Biochemist: The target is the KH-like domain of the GTPase Der from Mycoplasmopsis agalactiae.

Target sequence: REIKPSVLTNLIRESQLIQPAPPYNGGRLNIYFARKTENKIPTFIFFVNNKKFVHFSYQRFLEKQIRQNIEYTGCPINIIFKNKS

Starting minibinder sequence: MPHKKELRKLIKKGRKLAKAIDNDSSVFPEKSKKVVKILKRQVKLLGKRADEDILEMLEALAAFAEEGNPRDAKEFAGVADFMLSEIEEIVNQ

Computed backbone of the complex, before any changes:
């Protein structure tokens, strides 16, 4: 199943508005851009200020948002975080 | 690296426009198209050095600009700034 990067990025923007990331490990996570790769297992790449700020509970929240809004319920997915240069 | 001087000039132009969009969403429909034009030129100049992340960011930015909704201004500006930083890293290595 294909999803455009702009659509996925909008979903993640809306998710952050509903539930902002908690402060963690010295900062607050901010996600600027999201895209999906075409792998055997759907892999979502989030482009962030600092991946050290990802709390596991917030990653679970993001996974839930993906599964509910893009119909991946019950499917294995991968999430990768990449820092801004 | 070829086109280094032009790429740096375009980064500077793109950042000024992205900052303007971030500060005033009303300019988004007009200025977002200018940013996309700059980014398309940069991708062309980068050639094979424009990786999948850069190409996907351009696709998203182009889609936002085509829709032209000012509510997307801050998100557009963030993605554009991120992409310009990635391009700058490529230019400076």
């Amino acid at each position: 199943r294909e999803i455009k990067p702009s659509v996925l990025t909008n979903l993640i923007r809306e998710s952050q508005l509903i539930q902002p990331a908690p402060p963690y490990n010295g900062g607050r996570l901010n996600i600027y851009f999201a895209r999906k790769t075409e792998n055997k297992i759907p892999t979502f790449i989030f482009f962030v200020n600092n991946k050290k700020f990802v709390h596991f509970s917030y990653q679970r929240f993001l996974e839930k948002q993906i599964r509910q809004n893009i119909e991946y319920t019950g499917c294995p997915i991968n999430i990768i975080f990449k820092n801004k240069s | 690296m070829p086109h280094k001087k032009e790429l740096r000039k375009l980064i500077k132009k793109g950042r000024k426009l992205a900052k303007a969009i971030d500060n005033d969403s009303s300019v988004f429909p007009e200025k977002s198209k200018k940013v996309v034009k700059i980014l398309k030129r940069q991708v062309k100049l980068l050639g094979k050095r424009a990786d999948e992340d850069i190409l996907e960011m351009l696709e998203a930015l182009a889609a936002f600009a085509e829709e032209g909704n000012p509510r997307d201004a801050k998100e557009f500006a963030g993605v554009a700034d991120f992409m310009l930083s990635e391009i700058e890293e490529i230019v400076n290595q």

Structural biologist: Every structure and outcome we discuss is a computed prediction, not a measurement.

Biochemist: Is D72K in the binder something I'd regret ordering?

Structural biologist: No, predicted binding improves greatly, and this mutant becomes the parent. D72, in a binder loop, forms a salt bridge with target R13, whereas lysine only grazes target N10. However, binder R71 also stops sitting close to R13, so relief of that repulsion may outweigh the lost bridge.

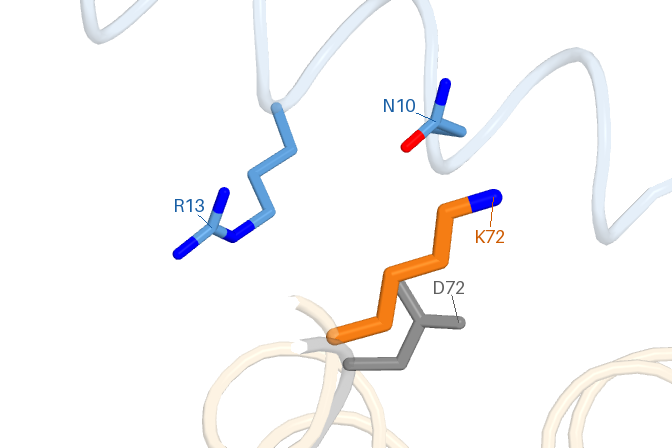
D72K, with the old side chain in gray, the new one in orange, and target N10 and R13 in blue. Here and below, any dashes link polar atoms that lie close in one sampled model; the text goes by what most predictions agree on, which may be fewer bonds.

Biochemist: Suppose I introduce E75L. What happens to binding?

Structural biologist: Predicted binding drops sharply. From the binder's helix 4, E75 lies against target T9, N10 and R13, hydrogen-bonding to the N10 backbone and pairing with the arginine's charge. Leucine can make neither polar interaction and touches only R13. Binder M57 also loses target F47, while binder A60 and V79 lose target F33.

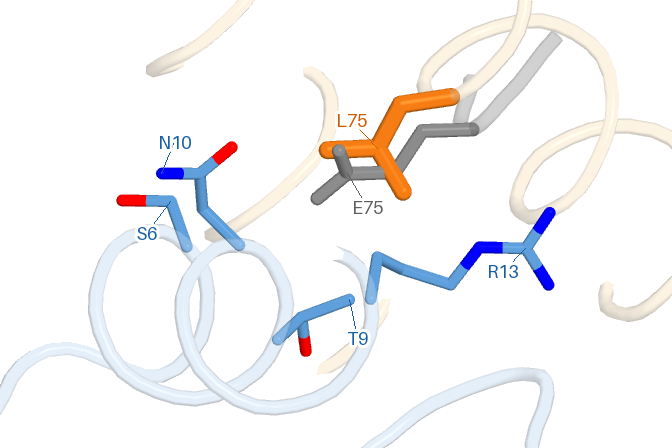
E75L beside target S6, T9, N10 and R13.

Biochemist: Could you tell me whether E56F makes this a weaker binder?

Structural biologist: Yes, it's predicted to be much weaker. E56, on the binder's helix 3, rests against target R35 and forms a salt bridge with it. With phenylalanine there is no reliable binding pose, so poor accommodation of the ring is only a guess.

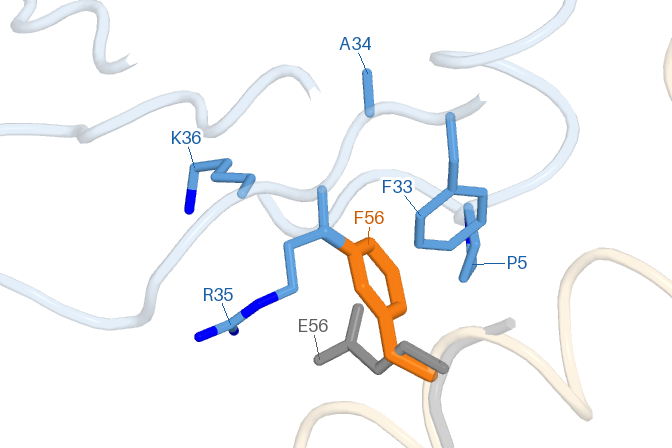
E56F with target P5, F33 and R35.

Biochemist: Is the E56D mutant predicted to be the better binder?

Structural biologist: No, predicted far worse. Aspartate keeps the bridge to target R35 and adds contact with target P5. Elsewhere, binder E52 loses its packing against R35, and binder E75 its hydrogen bond to the target N10 backbone. The shorter acid may shift the docking, but the contacts don't readily explain so large a drop.

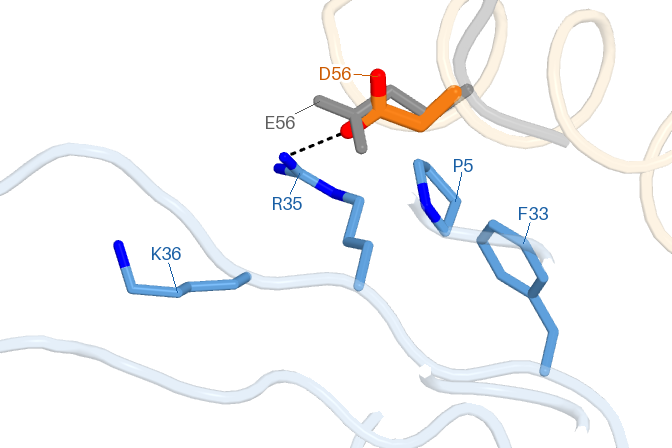
E56D with target P5, F33, R35 and K36.

Biochemist: Would I regret ordering E56F together with A60V?

Structural biologist: Probably; predicted binding gets much worse. The binder's small A60 nestles against target P5, S6 and F33, a helical turn from E56. This mutant can't be placed with confidence, and since E56F already does badly alone, valine's share is unknown.

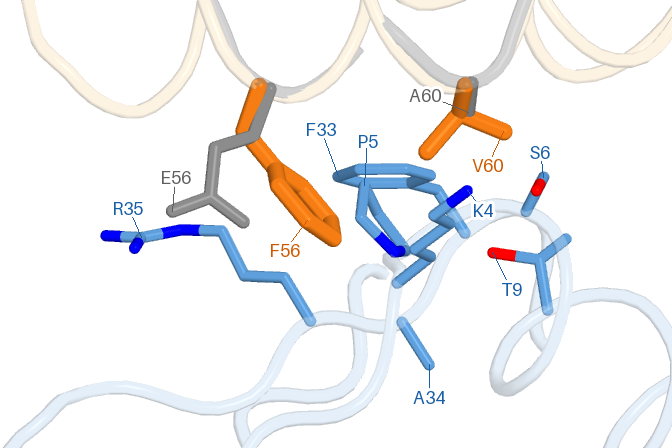
E56F and A60V laid onto the parent's pose, near target P5, S6, F33 and R35.

Biochemist: What happens to binding if I introduce E56A?

Structural biologist: Predicted binding stays about the same, so the parent is kept. Alanine gives up the salt bridge but touches target P5, F33 and R35. Binder F64 and K72 gain contacts with target N10, while binder E75 loses its hydrogen bond there. The bridge from position 56 therefore looks dispensable.

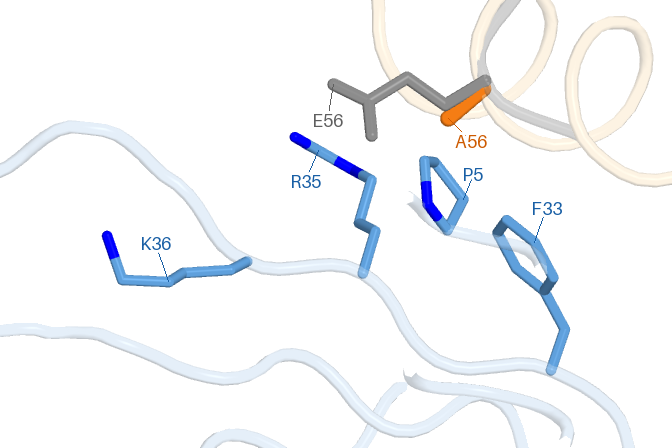
E56A near target P5, F33, R35 and K36.

Biochemist: I wonder whether F64H weakens binding.

Structural biologist: Yes, greatly, in the prediction. Binder F64, on helix 3, covers S6 and T9 on the target's helix. The histidine mutant has no dependable pose; perhaps a smaller, more polar ring can't supply that packing.

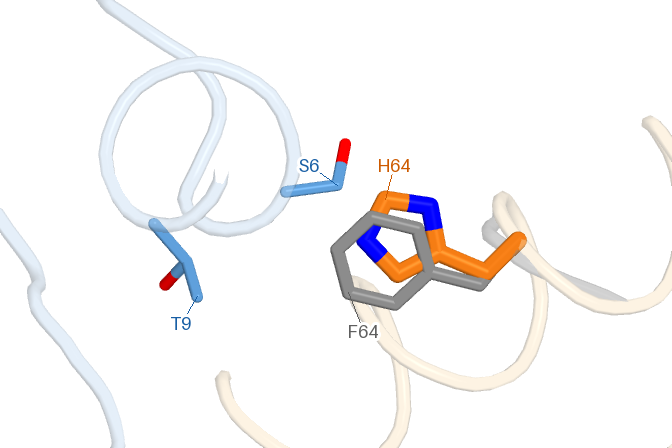
F64H laid onto the parent's pose, beside target S6 and T9.

Biochemist: Is the mutant with M57Y and E75W predicted to bind better?

Structural biologist: No, far worse. Binder M57 lays its flexible side chain against F33 and F47 on the target's strands, and binder E75 makes polar contacts with the target's helix. Two bulky rings may be hard to fit, but the pose is uncertain and neither edit can be blamed individually.

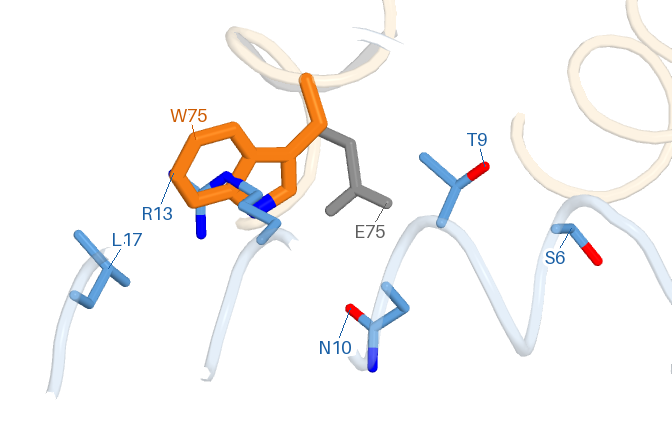
E75W laid onto the parent's pose, with target T9, N10, R13 and L17.

Biochemist: Is F82W an order I'd regret?

Structural biologist: Probably; computed binding gets much worse. F82, on the binder's helix 4, sits among target Y32, F47 and K84. Tryptophan is also aromatic, yet yields no convincing pose, which suggests that the site suits the smaller ring.

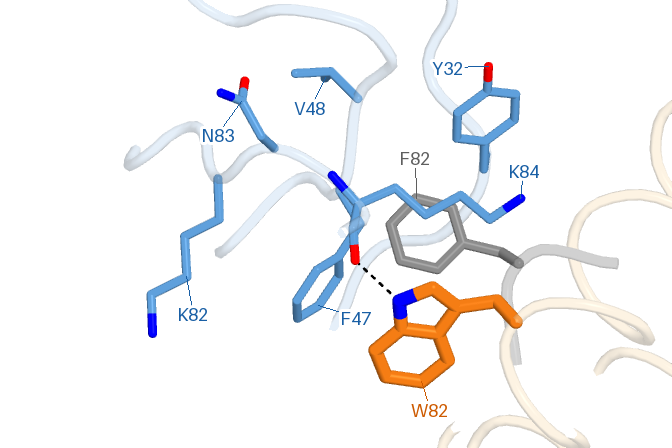
F82W among target Y32, F47 and K84.

Biochemist: Say I introduce E56R. What does binding do?

Structural biologist: It's predicted to fall steeply. The edit replaces an acid paired with target R35 by a long, positive side chain. Repulsion and bulk are both plausible causes, though there is no trustworthy pose to inspect.

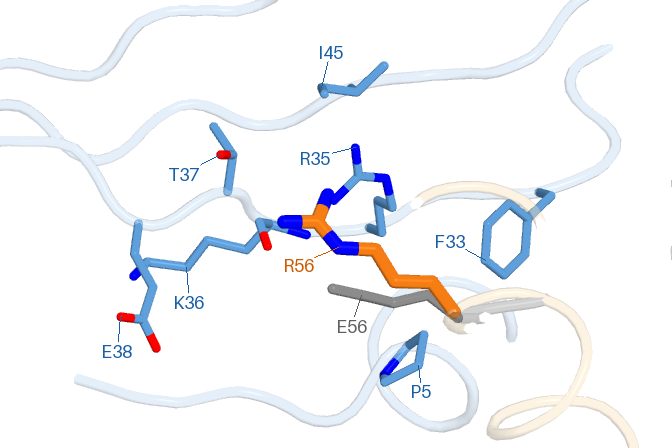
E56R laid onto the parent's pose, near target P5, F33, R35 and K36.

Biochemist: Would combining A63D and E75L make a weaker binder?

Structural biologist: Not weaker; predicted stronger, in fact, and both edits join D72K in the parent. On the binder's helix 3, A63 hardly reaches target S6, whereas aspartate hydrogen-bonds to it and forms a salt bridge with target K4. Binder L75 lies against target N10 and R13 without glutamate's polar bonds. Since E75L alone does badly on the same parent, D63 appears to compensate, though we don't see A63D by itself.

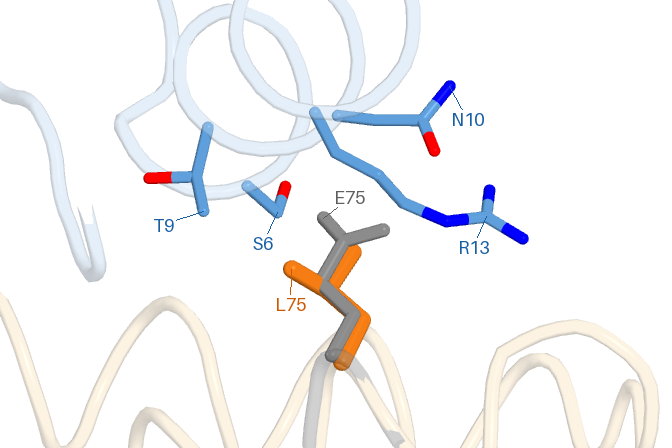
E75L in the double mutant, with target S6, T9, N10 and R13.

Biochemist: Is the E59F mutant predicted to be the better binder?

Structural biologist: No, predicted comparable, so the parent stays. Binder E59, on helix 3, leans on target P5, which phenylalanine only brushes. Binder E56 and D63 lose their salt bridges, while E56 gains packing against target P5 and F33, so the changes may offset each other.

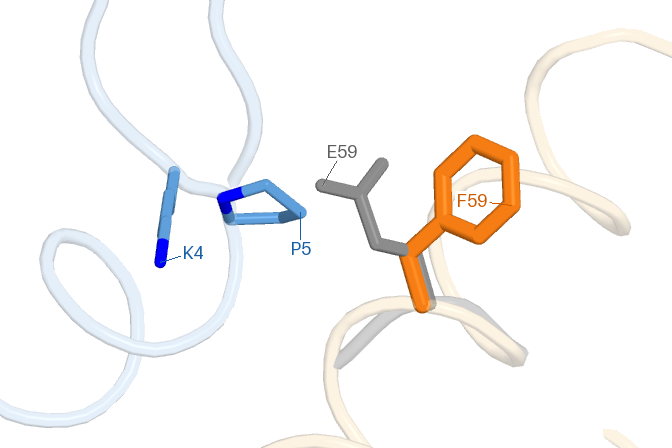
E59F beside target K4 and P5.

Biochemist: Would I regret ordering E89A?

Structural biologist: No, it improves predicted binding and is carried forward. Binder E89, late in helix 4, contacts target S85, which alanine scarcely reaches. Binder F82 gains target F33, but binder M57 loses target F47, and the salt bridges from binder D63 and D81 to target K4 and K84 disappear. These contacts don't clearly explain the gain.

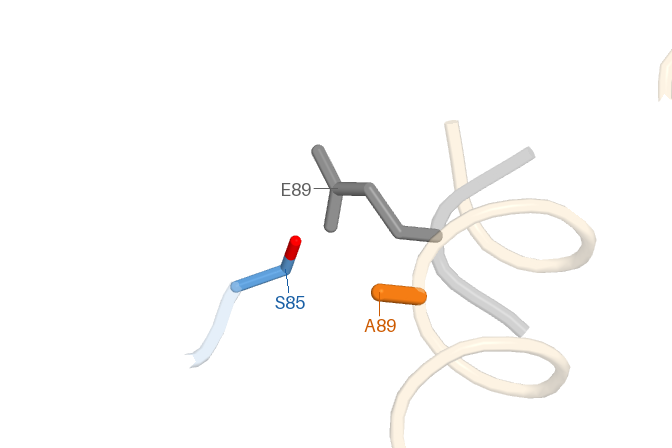
E89A beside target S85.

Biochemist: If I introduce A60L, what happens to binding?

Structural biologist: Predicted binding decreases a great deal. Binder A60 touches target P5 and S6, and leucine extends that to T9 and F33. Meanwhile, binder F64, L75 and F82 lose target S6, N10 and F33, respectively. The larger side chain may act as a wedge, gaining contacts at its neighbours' expense.

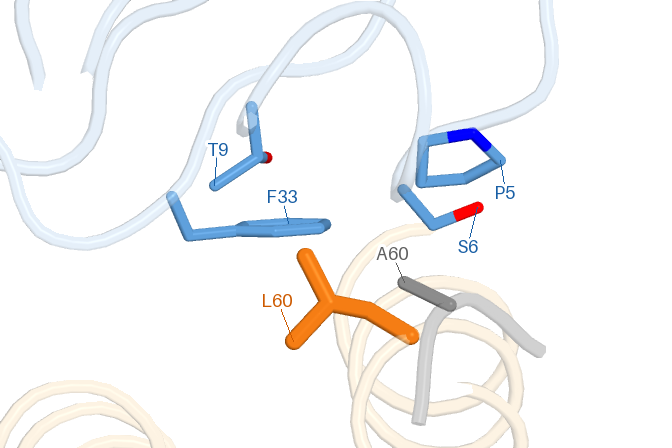
A60L among target P5, S6, T9 and F33.

Biochemist: Can you tell me whether L75M with F82W weakens binding?

Structural biologist: Yes, it's expected to be far weaker. In the parent, L75 meets target N10 and R13, and F82 meets target Y32, F33, F47 and K84. The mutant's placement is unresolved. Tryptophan is the likelier culprit, given its result in an earlier parent, but methionine's effect isn't isolated.

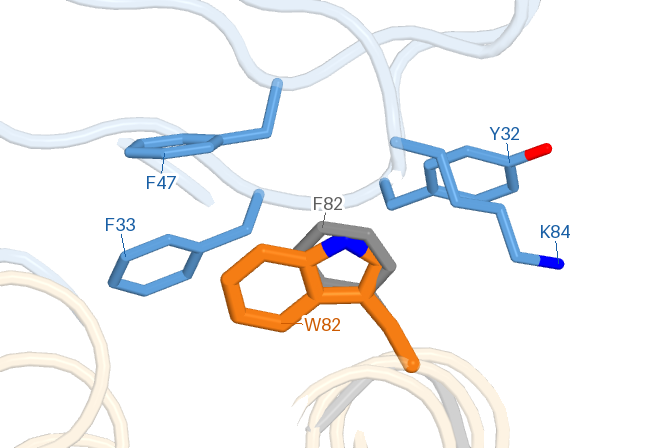
F82W laid onto the parent's pose, among target Y32, F33, F47 and K84.

Biochemist: Is the L75Y mutant predicted to bind better?

Structural biologist: No, about equally, and leucine stays. Tyrosine keeps contact with target R13 and trades target N10 for E14, to which it hydrogen-bonds. There seems to be room for a ring here, although the extra bond brings no net advantage.

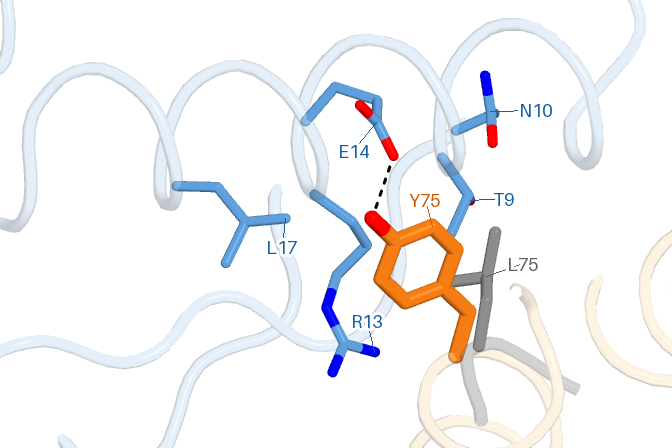
L75Y with target N10, R13 and E14.

Biochemist: Is A65E something I'd regret?

Structural biologist: Not really; predicted binding is essentially unchanged, and the edit isn't kept. Although position 65 is on the binder's helix 3, neither alanine nor glutamate makes lasting contact with the target, which probably explains the tolerance.

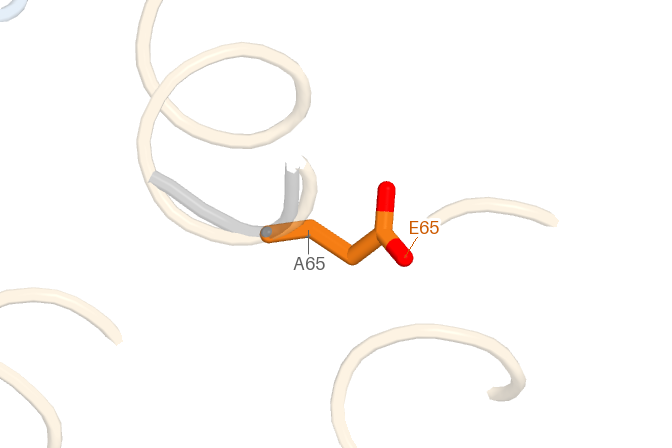
A65E, with no target residue close enough to be drawn.

Biochemist: Suppose I make D63H. What happens to binding?

Structural biologist: Modelled binding decreases sharply. Histidine still touches target S6 but loses aspartate's hydrogen bond to it, and binder E56 loses its bridge to target R35. A short, negative hydrogen-bond acceptor probably suits this spot beside target S6 and K4 better.

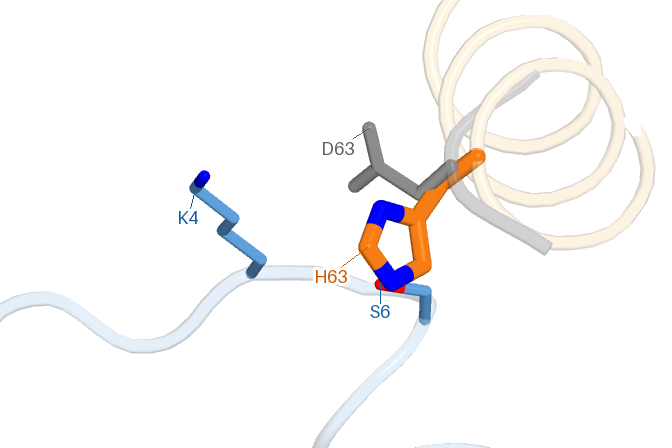
D63H beside target K4 and S6.

Biochemist: I was wondering whether V79F makes a weaker binder.

Structural biologist: Yes, predicted much weaker. V79, on the binder's helix 4, just skims target T9, Y32 and F33. Phenylalanine presses against T9 and F33, but binder L75 loses target N10 and binder F82 loses target F33. As with A60L, added bulk may displace useful packing nearby.

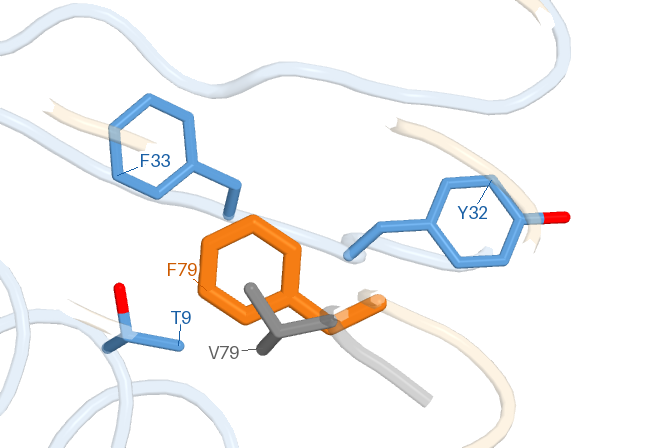
V79F with target T9, Y32 and F33.

Biochemist: Which design comes out best overall?

Structural biologist: The one carrying A63D, D72K, E75L and E89A. It's predicted to bind far better than the start, with a confidently modelled interface.

Its sequence is: MPHKKELRKLIKKGRKLAKAIDNDSSVFPEKSKKVVKILKRQVKLLGKRADEDILEMLEALADFAEEGNPRKAKLFAGVADFMLSEIEAIVNQ

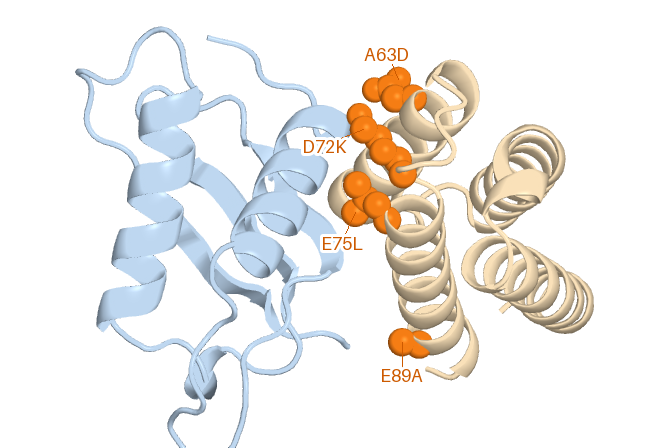
The final complex, with the target in pale blue, the binder in pale orange and the side chains that differ from the start as orange spheres.

Biochemist: So what does this target want from a binder?

Structural biologist: The predictions favor hydrophobic packing from helices 3 and 4, bordered by well-placed acids. Binder M57 and F82 cover the target's aromatic patch of Y32, F33 and F47, with phenylalanine preferred to tryptophan at 82. Against the target's helix, they favor a small residue at binder position 60, phenylalanine at 64, and aspartate at 63 to hydrogen-bond with target S6. Binder E52 and D53 pair with target R35, D53 also with target K82, and binder E86 hydrogen-bonds to target S85, though no edit tests those acids.

Elsewhere on the binder, lysine is favored over aspartate at 72, and alanine over glutamate at 89. Position 75 accepts leucine or tyrosine with D63 present, but leucine fares badly without it. Position 56 takes glutamate or alanine, but not aspartate, phenylalanine or arginine. Finally, the predictions argue against extra bulk at 60 and 79, where new contacts come with the loss of existing ones.